# Designing an Antibody Against Vacuolar ATP Synthase Subunit F

An exposed leucine sits on a helix among lysines in subunit F of the Vairimorpha vacuolar ATP synthase, a greasy spot on a highly charged surface. The binder is an antibody Fv, with heavy and light chains each numbered sequentially.

Target: MDYKTHNSVGILGDEDTINGFMISGIQLDTKNPNLIQVTYNTPEEDLKKMFTKLILRKDLALILVCDFVYEKILEEIKKYDGLIPSIIEIPSKIKCEH

Starting design: VH: EVQLVESGGGLVQPGGSLRLSCAASGFTGIIIIDHWVRQAPGKGLEWVASINTFVNLTSYADSVKGRFTISADTSKNTAYLQMNSLRAEDTAVYYCARQVLTRGDGGDILTERYWGQGTLVTVSS VL: DIQMTQSPSSLSASVGDRVTITCRASQSDIFLDAAWYQQKPGKAPKLLIYSTDNLQSGVPSRFSGSRSGTDFTLTISSLQPEDFATYYCQQEYLGFPGTFGQGTKVELK

The two are predicted to dock like this:
């Protein structure tokens, strides 16, 4: 039993970061995407909606949030009091851009 | 079971104001989004406004921006729609609707959507 | 606001017919979905389909939803007498509902 039960990872971050994690073996759920690509120009409103969807998933153990997103939704992350999924800030590959 | 009861509708002159209330009871769920949807007589459904207090997000249709304000009092489990500068074209039945999001199996997110009975707002001289 | 253009505005059909209603979004987006509602006169709308193709609990399996590009489709595989009503699509973005289509009245032929 049950090759569908696993600890999955969610990611809210830039294309290069997501591609890097996919290469290392993180699987994309194409029906309900656990890996959500955003840019610096993604509206904060959309980032909040994306965060809401990720924390509602039973299958995630943790959500990796790139630093440029994390700082924009910090208040929402602080209000999140769940133990699982855990919310982890990670550095983004777009930090060298202004 | 969730029950939604709208109140505050009535007859008002153009330029006037009304405040609609949507009292909810019997609620269970993780994330709640409250909405107002209106329907003019003989016309289709028009989304008006939404509020999500979990992420402090409000949204408005272009037709009501600057005139209507949605709010919620979570301690009273009640959403409000403050309608200012009312116009004849705002005449409609106003429904409150509640979306409740809960965790499903695996990556699924379950949604339930509840509707009130509607309250009539008439804007006429 | 993403606009949803619903077609047709009305249709006439017989019991047993396959009925297809389409809602076209004004822009393409991978996070865009549609919900579908049924409304009978004097009643609040009833949700049929959410997130494009998820059948709401208690809704008969003759109702289904699908997507091709910017076109969202509600299909009733075999129309029943209780299915004569007005149907609305509603755009959803990241699971959050927004604007409605103009509606489609399904009438007995």
């Amino acid at each position: 039993m049950d090759y569908k039960t696993h600890n999955s990872v969610g990611i809210l971050g830039d294309e290069d970061t997501i591609n890097g994690f996919m290469i290392s073996g993180i699987q994309l759920d194409t029906k309900n995407p656990n890996l959500i690509q955003v840019t610096y120009n993604t509206p904060e409103e959309d980032l909040k909606k994306m965060f809401t969807k990720l924390i509602l998933r039973k299958d995630l153990a943790l959500i990796l949030v790139c630093d440029f997103v994390y700082e924009k939704i910090l208040e929402e992350i602080k209000k999140y009091d769940g133990l699982i999924p855990s919310i982890i800030e990670i550095p983004s590959k777009i930090k060298c851009e202004h | 079971e969730v029950q939604l009861v709208e109140s505050g509708g009535g007859l008002v002159q153009p330029g006037g104001s009304l405040r609609l209330s949507c009292a909810a009871s019997g609620f269970t769920g993780i994330i709640i989004i409250d909405h107002w949807v209106r329907q003019a007589p003989g016309k289709g459904l028009e989304w008006v406004a939404s509020i999500n207090t979990f992420v402090n997000l409000t949204s408005y249709a272009d037709s009501v921006k600057g005139r209507f304000t949605i709010s919620a009092d979570t301690s009273k489990n009640t959403a409000y729609l403050q309608m200012n500068s009312l116009r004849a074209e705002d005449t409609a039945v106003y429904y409150c609707a509640r979306q409740v999001l809960t965790r499903g199996d695996g990556g699924d997110i379950l949604t339930e959507r509840y509707w009130g009975q509607g309250t009539l707002v008439t804007v006429s001289s | 606001d993403i606009q949803m253009t619903q077609s047709p505005s009305s249709l006439s059909a017989s019991v047993g017919d396959r009925v297809t209603i389409t809602c076209r979004a004004s822009q393409s987006d991978i996070f865009l979905d549609a919900a579908w509602y049924q409304q009978k006169p004097g009643k609040a709308p009833k949700l049929l389909i959410y997130s494009t193709d998820n059948l709401q609990s208690g809704v008969p399996s003759r109702f289904s939803g699908s997507r091709s590009g910017t076109d969202f489709t509600l299909t009733i595989s075999s129309l029943q007498p209780e299915d004569f009503a007005t149907y609305y699509c509603q755009q959803e973005y990241l699971g959050f509902p927004g604007t409605f289509g103009q509606g489609t009245k399904v009438e007995l032929k």

All structures and binding effects here are computed predictions, not laboratory measurements. Each trial edits the baseline, the best design so far, and is compared with it.

## The helix around target L56

Problem: Trial 1 makes heavy I30S and light L94F. The isoleucine rests on target L56, the leucine against target D46, K49, M50 and K53. What follows from shrinking one and enlarging the other?

Solution: The pair is expected to reduce affinity and is dropped. The serine leaves L56, the phenylalanine misses D46, and light F31 loses target M50. The new ring may crowd its neighbour, though neither edit is isolated.

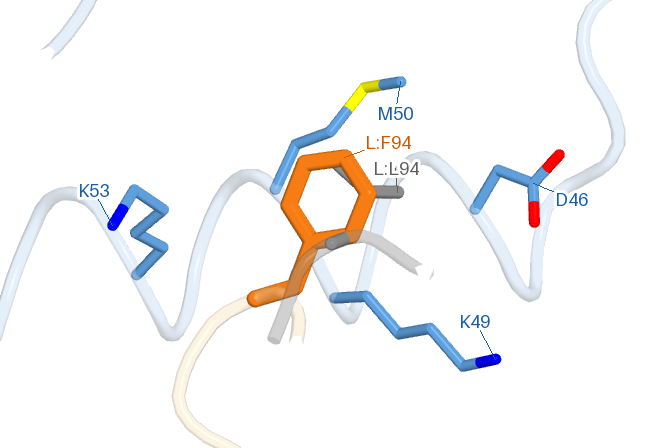
Light L94F beside target D46, K49, M50 and K53, with the old side chain gray, the new orange and the target blue. Each close-up shows one of several predicted models, with close polar atoms joined by dashes; the text counts only contacts that most of the models share.

## CDR-H3 and the target loops

Problem: Trial 2 combines heavy G104A and I109V. The glycine grazes target K58, while the isoleucine lies across target K53 and L56. Do such small edits matter?

Solution: By the model, binding is less likely, so the baseline stays. Neither new residue holds a steady contact. Valine may be too short, or alanine may disturb the loop.

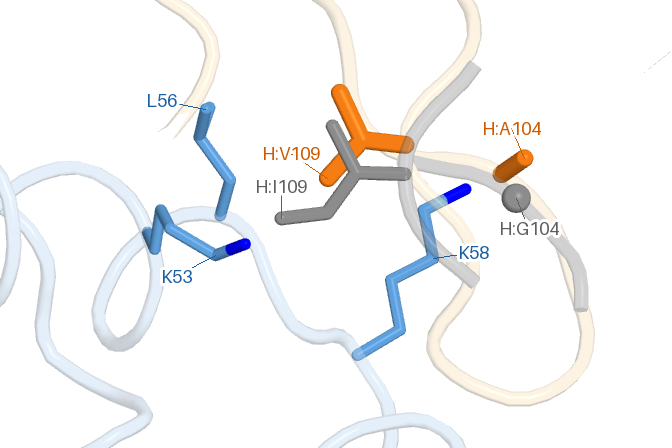
Heavy I109V and G104A with target K53, L56 and K58.

Problem: Heavy G107 brushes target N32, R57 and D59. What does G107P do in trial 3?

Solution: It is expected to enhance affinity and joins the baseline. Proline settles against N32 and D59. Its ring adds surface and restricts the backbone, perhaps holding the loop in a shape that fits.

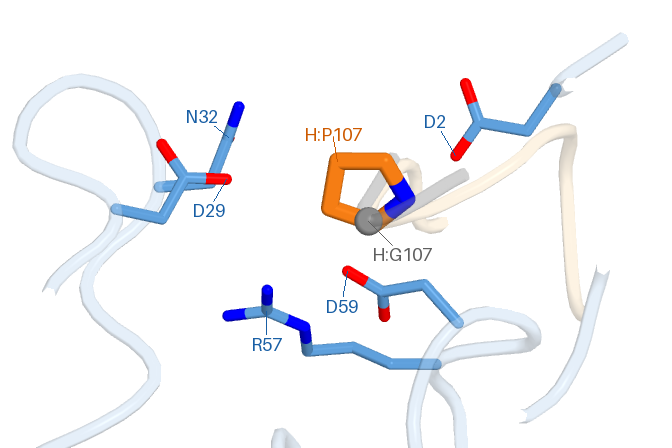
Heavy G107P near target N32, R57 and D59.

Problem: Next door, heavy G106 forms backbone-to-backbone hydrogen bonds with target K58 and D59. How does G106E fare in trial 4?

Solution: This design is less likely to bind, by the model, and is set aside. The backbone bonds vanish, although heavy D105 gains a salt bridge to target K58 and heavy F54 reaches target Y80. Glycine probably allows a closeness or bend that a side chain prevents.

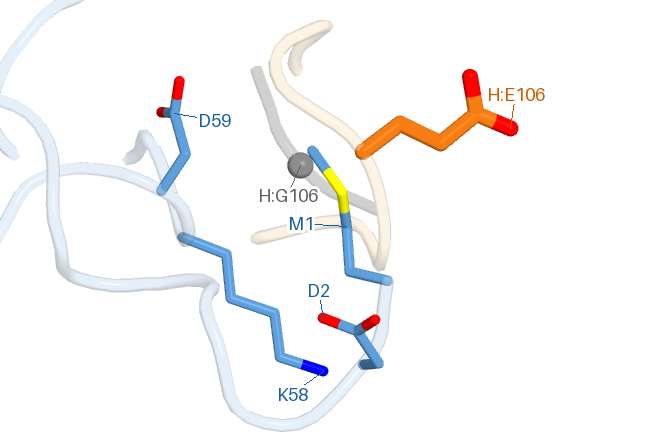
Heavy G106E near target K58 and D59.

## CDR-H1 and the light-chain patch

Problem: Trial 5 makes heavy I30D, replacing a side chain that touches target L56. What does a charge do here?

Solution: Predicted affinity hardly moves, and the baseline stands. Aspartate still meets L56, and a backbone hydrogen bond forms between heavy V55 and target K48. The position apparently does not require a hydrophobic residue.

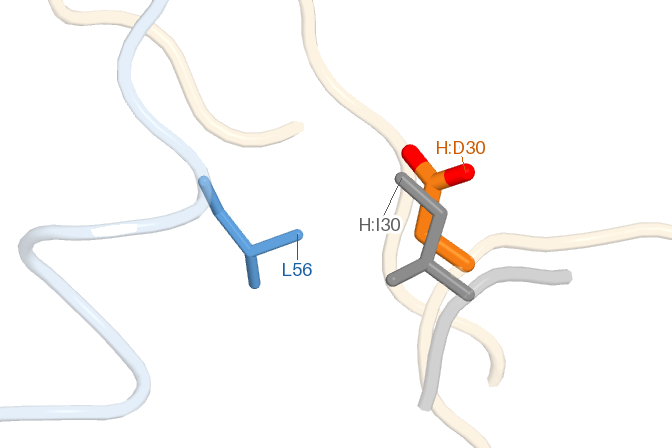
Heavy I30D with target L56.

Problem: Light Y93 skims target D46 and K49. What comes of Y93N in trial 6?

Solution: The edit is expected to reduce affinity, so tyrosine stays. Asparagine only grazes K49, and light L94 loses D46, though heavy F54 gains target Y80. The aromatic ring may help position its loop.

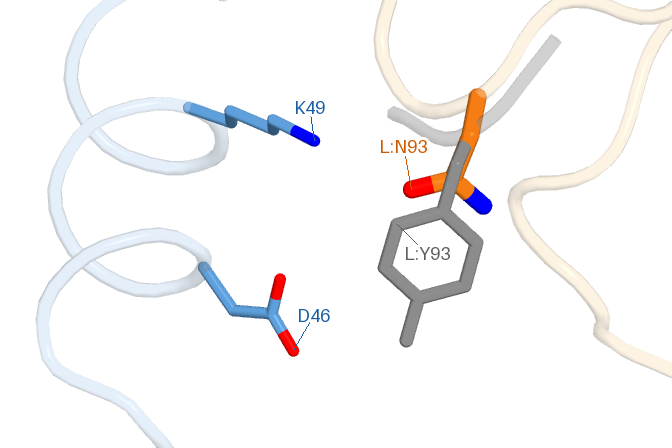
Light Y93N with target D46 and K49.

Problem: Trial 7 pairs heavy L101A with light F31I. The leucine contacts target L56, and the phenylalanine covers target I36 and M50. How do smaller hydrophobic residues compare?

Solution: The model makes binding less likely, and both are discarded. Alanine scarcely reaches L56 and isoleucine has no lasting contact, although heavy P107 picks up target R57. Lost hydrophobic burial at either position could be responsible.

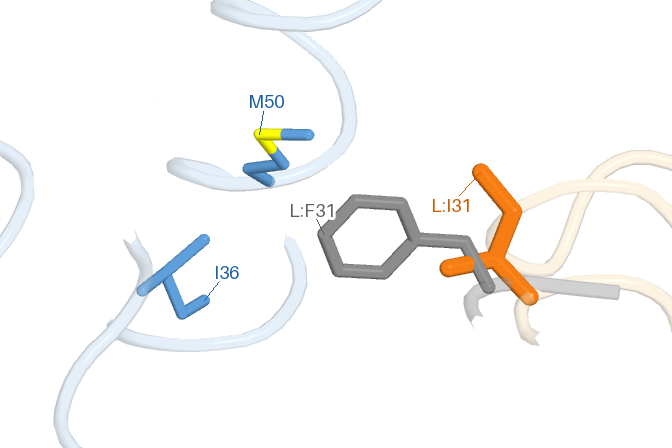
Light F31I with target I36 and M50.

Problem: Trial 8 returns to the isoleucine beside target L56 with heavy I30F. What does a ring change?

Solution: Expected affinity is about the same, and isoleucine remains. Phenylalanine touches target I55 as well as L56, so extra contact need not bring an advantage.

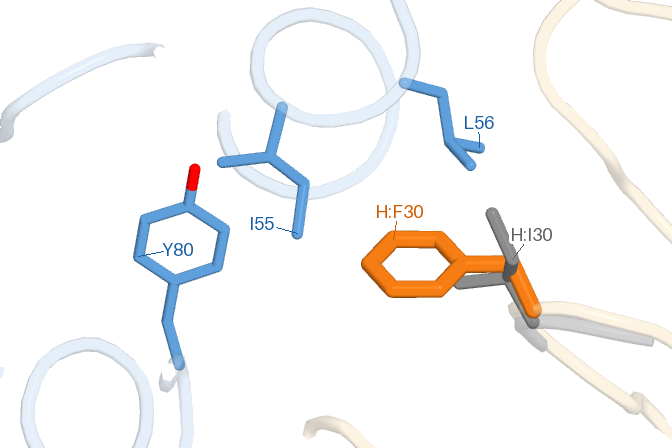
Heavy I30F with target I55, L56 and Y80.

Problem: Trial 9 makes heavy N52A and light F31W. The asparagine has no steady target contact, while the phenylalanine lies on target I36 and M50. Which way does this go?

Solution: Together they are expected to enhance affinity, and both are carried forward. Tryptophan keeps I36 and M50 and adds target K53, while alanine stays out of contact. The broader ring plausibly covers the patch better, but N52A may contribute indirectly.

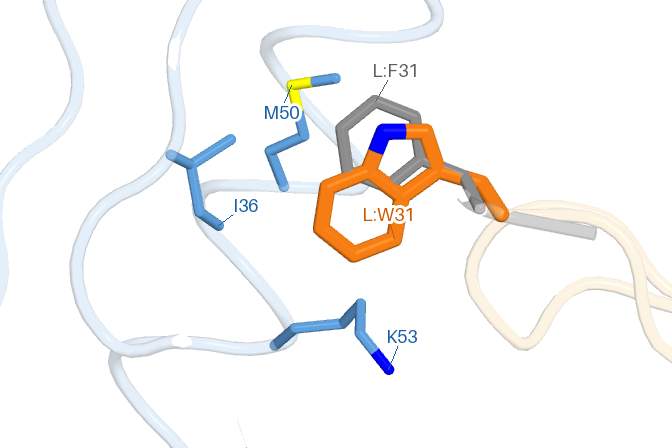
Light F31W with target I36, M50 and K53.

## Around CDR-H3 and CDR-H2

Problem: Heavy E112 has no regular partner on the target. What does shortening it with E112D do in trial 10?

Solution: The prediction is essentially unchanged, as is the baseline. Aspartate preserves the charge and likewise finds no partner.

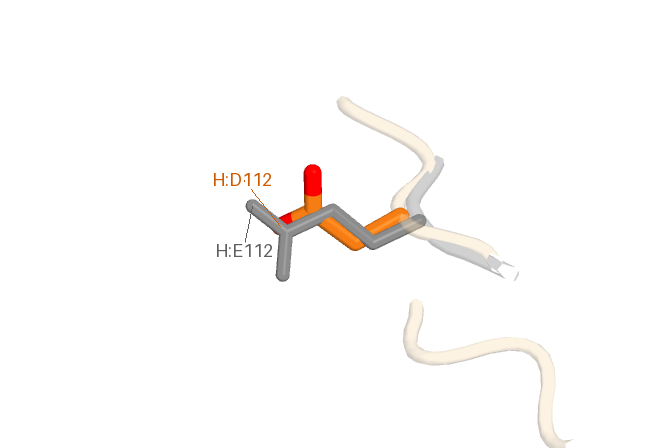
Heavy E112D, with no target residue close enough to draw.

Problem: Trial 11 combines heavy G106N and light W31D. The glycine bonds to the backbone of target K58 and D59, and the tryptophan covers target I36, M50 and K53. What happens with polar replacements?

Solution: Binding is far less likely, by the model, and neither is kept. Asparagine merely brushes target K4 and D59, aspartate holds no contact, and light L94 loses K53. Two anchors seem to fail together, though their shares cannot be separated.

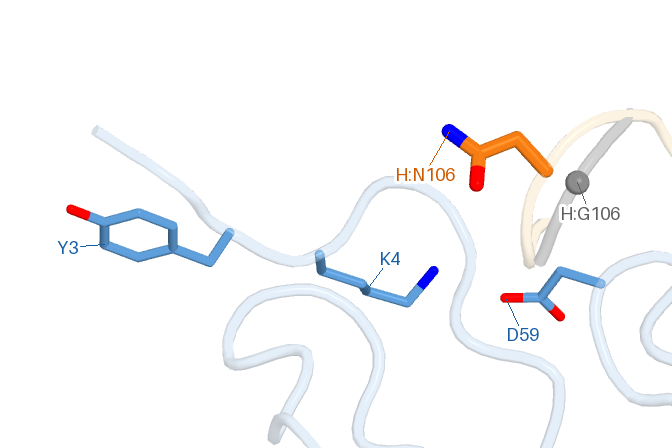
Heavy G106N with target Y3, K4 and D59.

Problem: In the baseline, heavy T53 makes a backbone hydrogen bond to target K79. Does T53Q matter in trial 12?

Solution: Modelled affinity holds level, and threonine stays. Glutamine makes the same bond, presumably because the main chain supplies it.

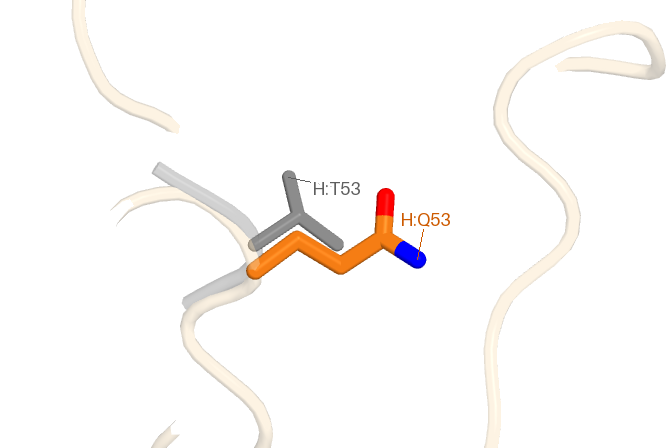
Heavy T53Q, shown without target residues.

Problem: Trial 13 makes heavy N56S and D108E. The asparagine now lightly touches target K48, E76 and K79, and the aspartate skims target Y3 and L56. What is the effect?

Solution: Binding is about as likely as before in the model, so neither is adopted. Serine hydrogen-bonds to K79, and glutamate grazes L56. An exposed hydrogen bond may do little more than replace one with water.

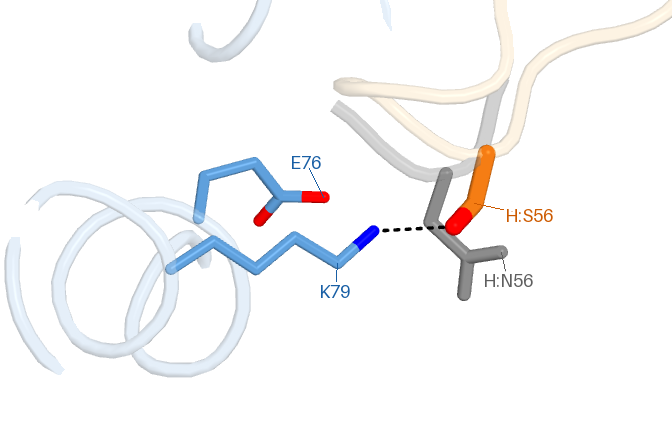
Heavy N56S with target E76 and K79.

Problem: Heavy L101 leans on target L56. How does L101T fare in trial 14?

Solution: No clear change in affinity is expected, and leucine remains. Threonine keeps the contact, perhaps through its methyl group, and heavy F54 gains target T52.

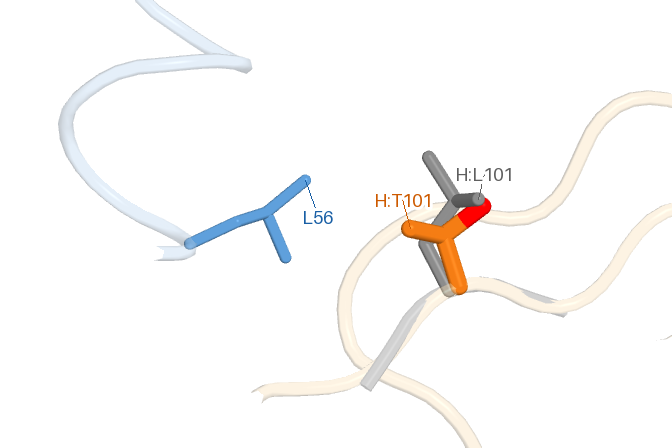
Heavy L101T with target L56.

Problem: Heavy T111 makes no steady contact with the target. What does T111D do in trial 15?

Solution: The design is more likely to bind, by the model, and becomes the baseline. Aspartate also stays out of contact, but light Y93 gains a hydrogen bond to target D46. A loop shift or attraction to the lysine-rich surface is possible; the contacts do not settle the cause.

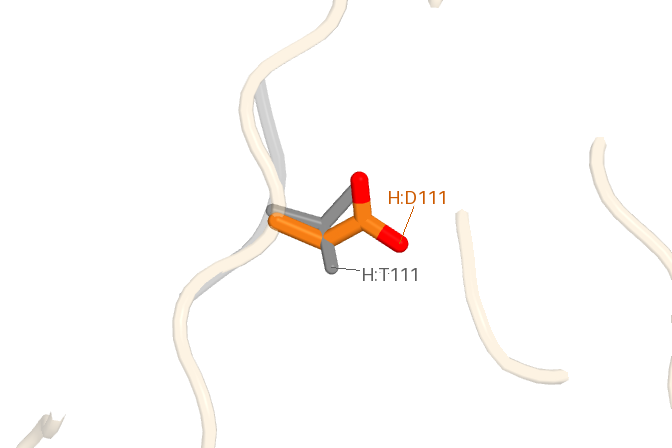
Heavy T111D, with no target residue near enough to show.

## The rim of the site

Problem: Trial 16 joins heavy I30D to light D29N. The isoleucine touches target L56, while the light-chain aspartate has no steady partner. What results?

Solution: Predicted affinity is much the same, and the baseline holds. Neither new residue keeps a contact, suggesting that this particular touch on L56 is dispensable.

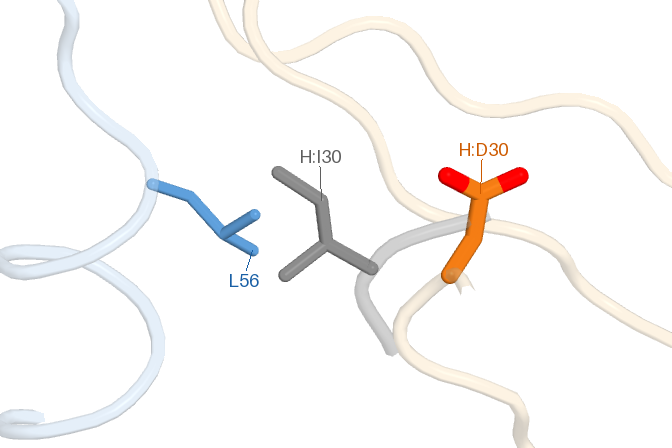
Heavy I30D beside target L56.

Problem: Trial 17 makes heavy V55Y and P107K. The valine contacts target K48 and E76, with a backbone hydrogen bond to K48, and the proline meets target N32 and D59. How do longer side chains fare?

Solution: They are expected to reduce affinity and are dropped. Tyrosine hydrogen-bonds to target T52, while lysine forms a salt bridge with target D29 and a backbone bond to N32. However, the K48 bond disappears, as do the links from heavy T53 to target K79, heavy F54 to target I55 and the light Y93 bond to target D46. These losses probably outweigh the gains.

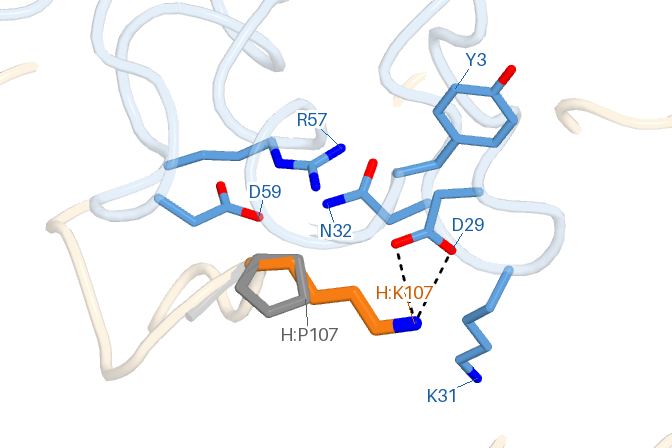
Heavy P107K near target D29, N32 and D59.

## The whole interface

The best design carries heavy N52A, G107P and T111D with light F31W. By the model, it is far more likely to bind than the start, and its interface is predicted with confidence.

Final design: VH: EVQLVESGGGLVQPGGSLRLSCAASGFTGIIIIDHWVRQAPGKGLEWVASIATFVNLTSYADSVKGRFTISADTSKNTAYLQMNSLRAEDTAVYYCARQVLTRGDGPDILDERYWGQGTLVTVSS VL: DIQMTQSPSSLSASVGDRVTITCRASQSDIWLDAAWYQQKPGKAPKLLIYSTDNLQSGVPSRFSGSRSGTDFTLTISSLQPEDFATYYCQQEYLGFPGTFGQGTKVELK

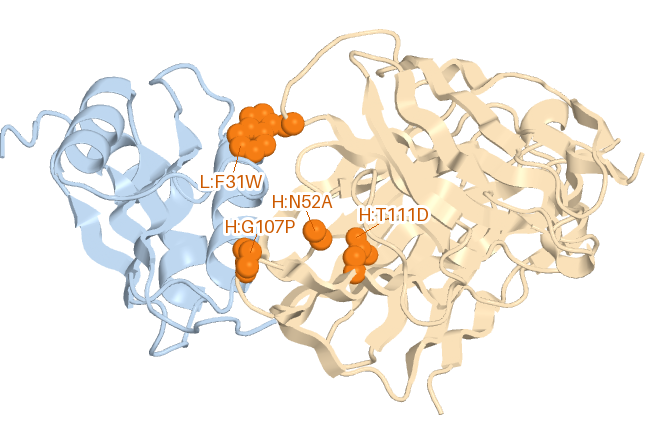
The final complex, with the target pale blue, the binder pale orange and the changed side chains as orange spheres.

The predictions favor hydrophobic cover for target L56, supplied by heavy I31, L101 and I109, although threonine serves at 101 and heavy position 30 is tolerant. On the light chain they favor a large aromatic at 31 over target I36 and M50, tyrosine at 93, and probably leucine at 94 along the helix.

At the target loops, the preference is for heavy G106, pairing with the backbone of target K58 and D59, followed by proline at 107. Aspartate at heavy 111 appears to help indirectly. Heavy R103, never edited, bonds to the backbone of target I55 and I84, while the CDR-H2 backbone holds target K48 and K79.

The predictions argue against a side chain at heavy 106 and, from paired edits only, against smaller residues at light 31 or heavy 109 and bulk that gains contacts by displacing existing ones.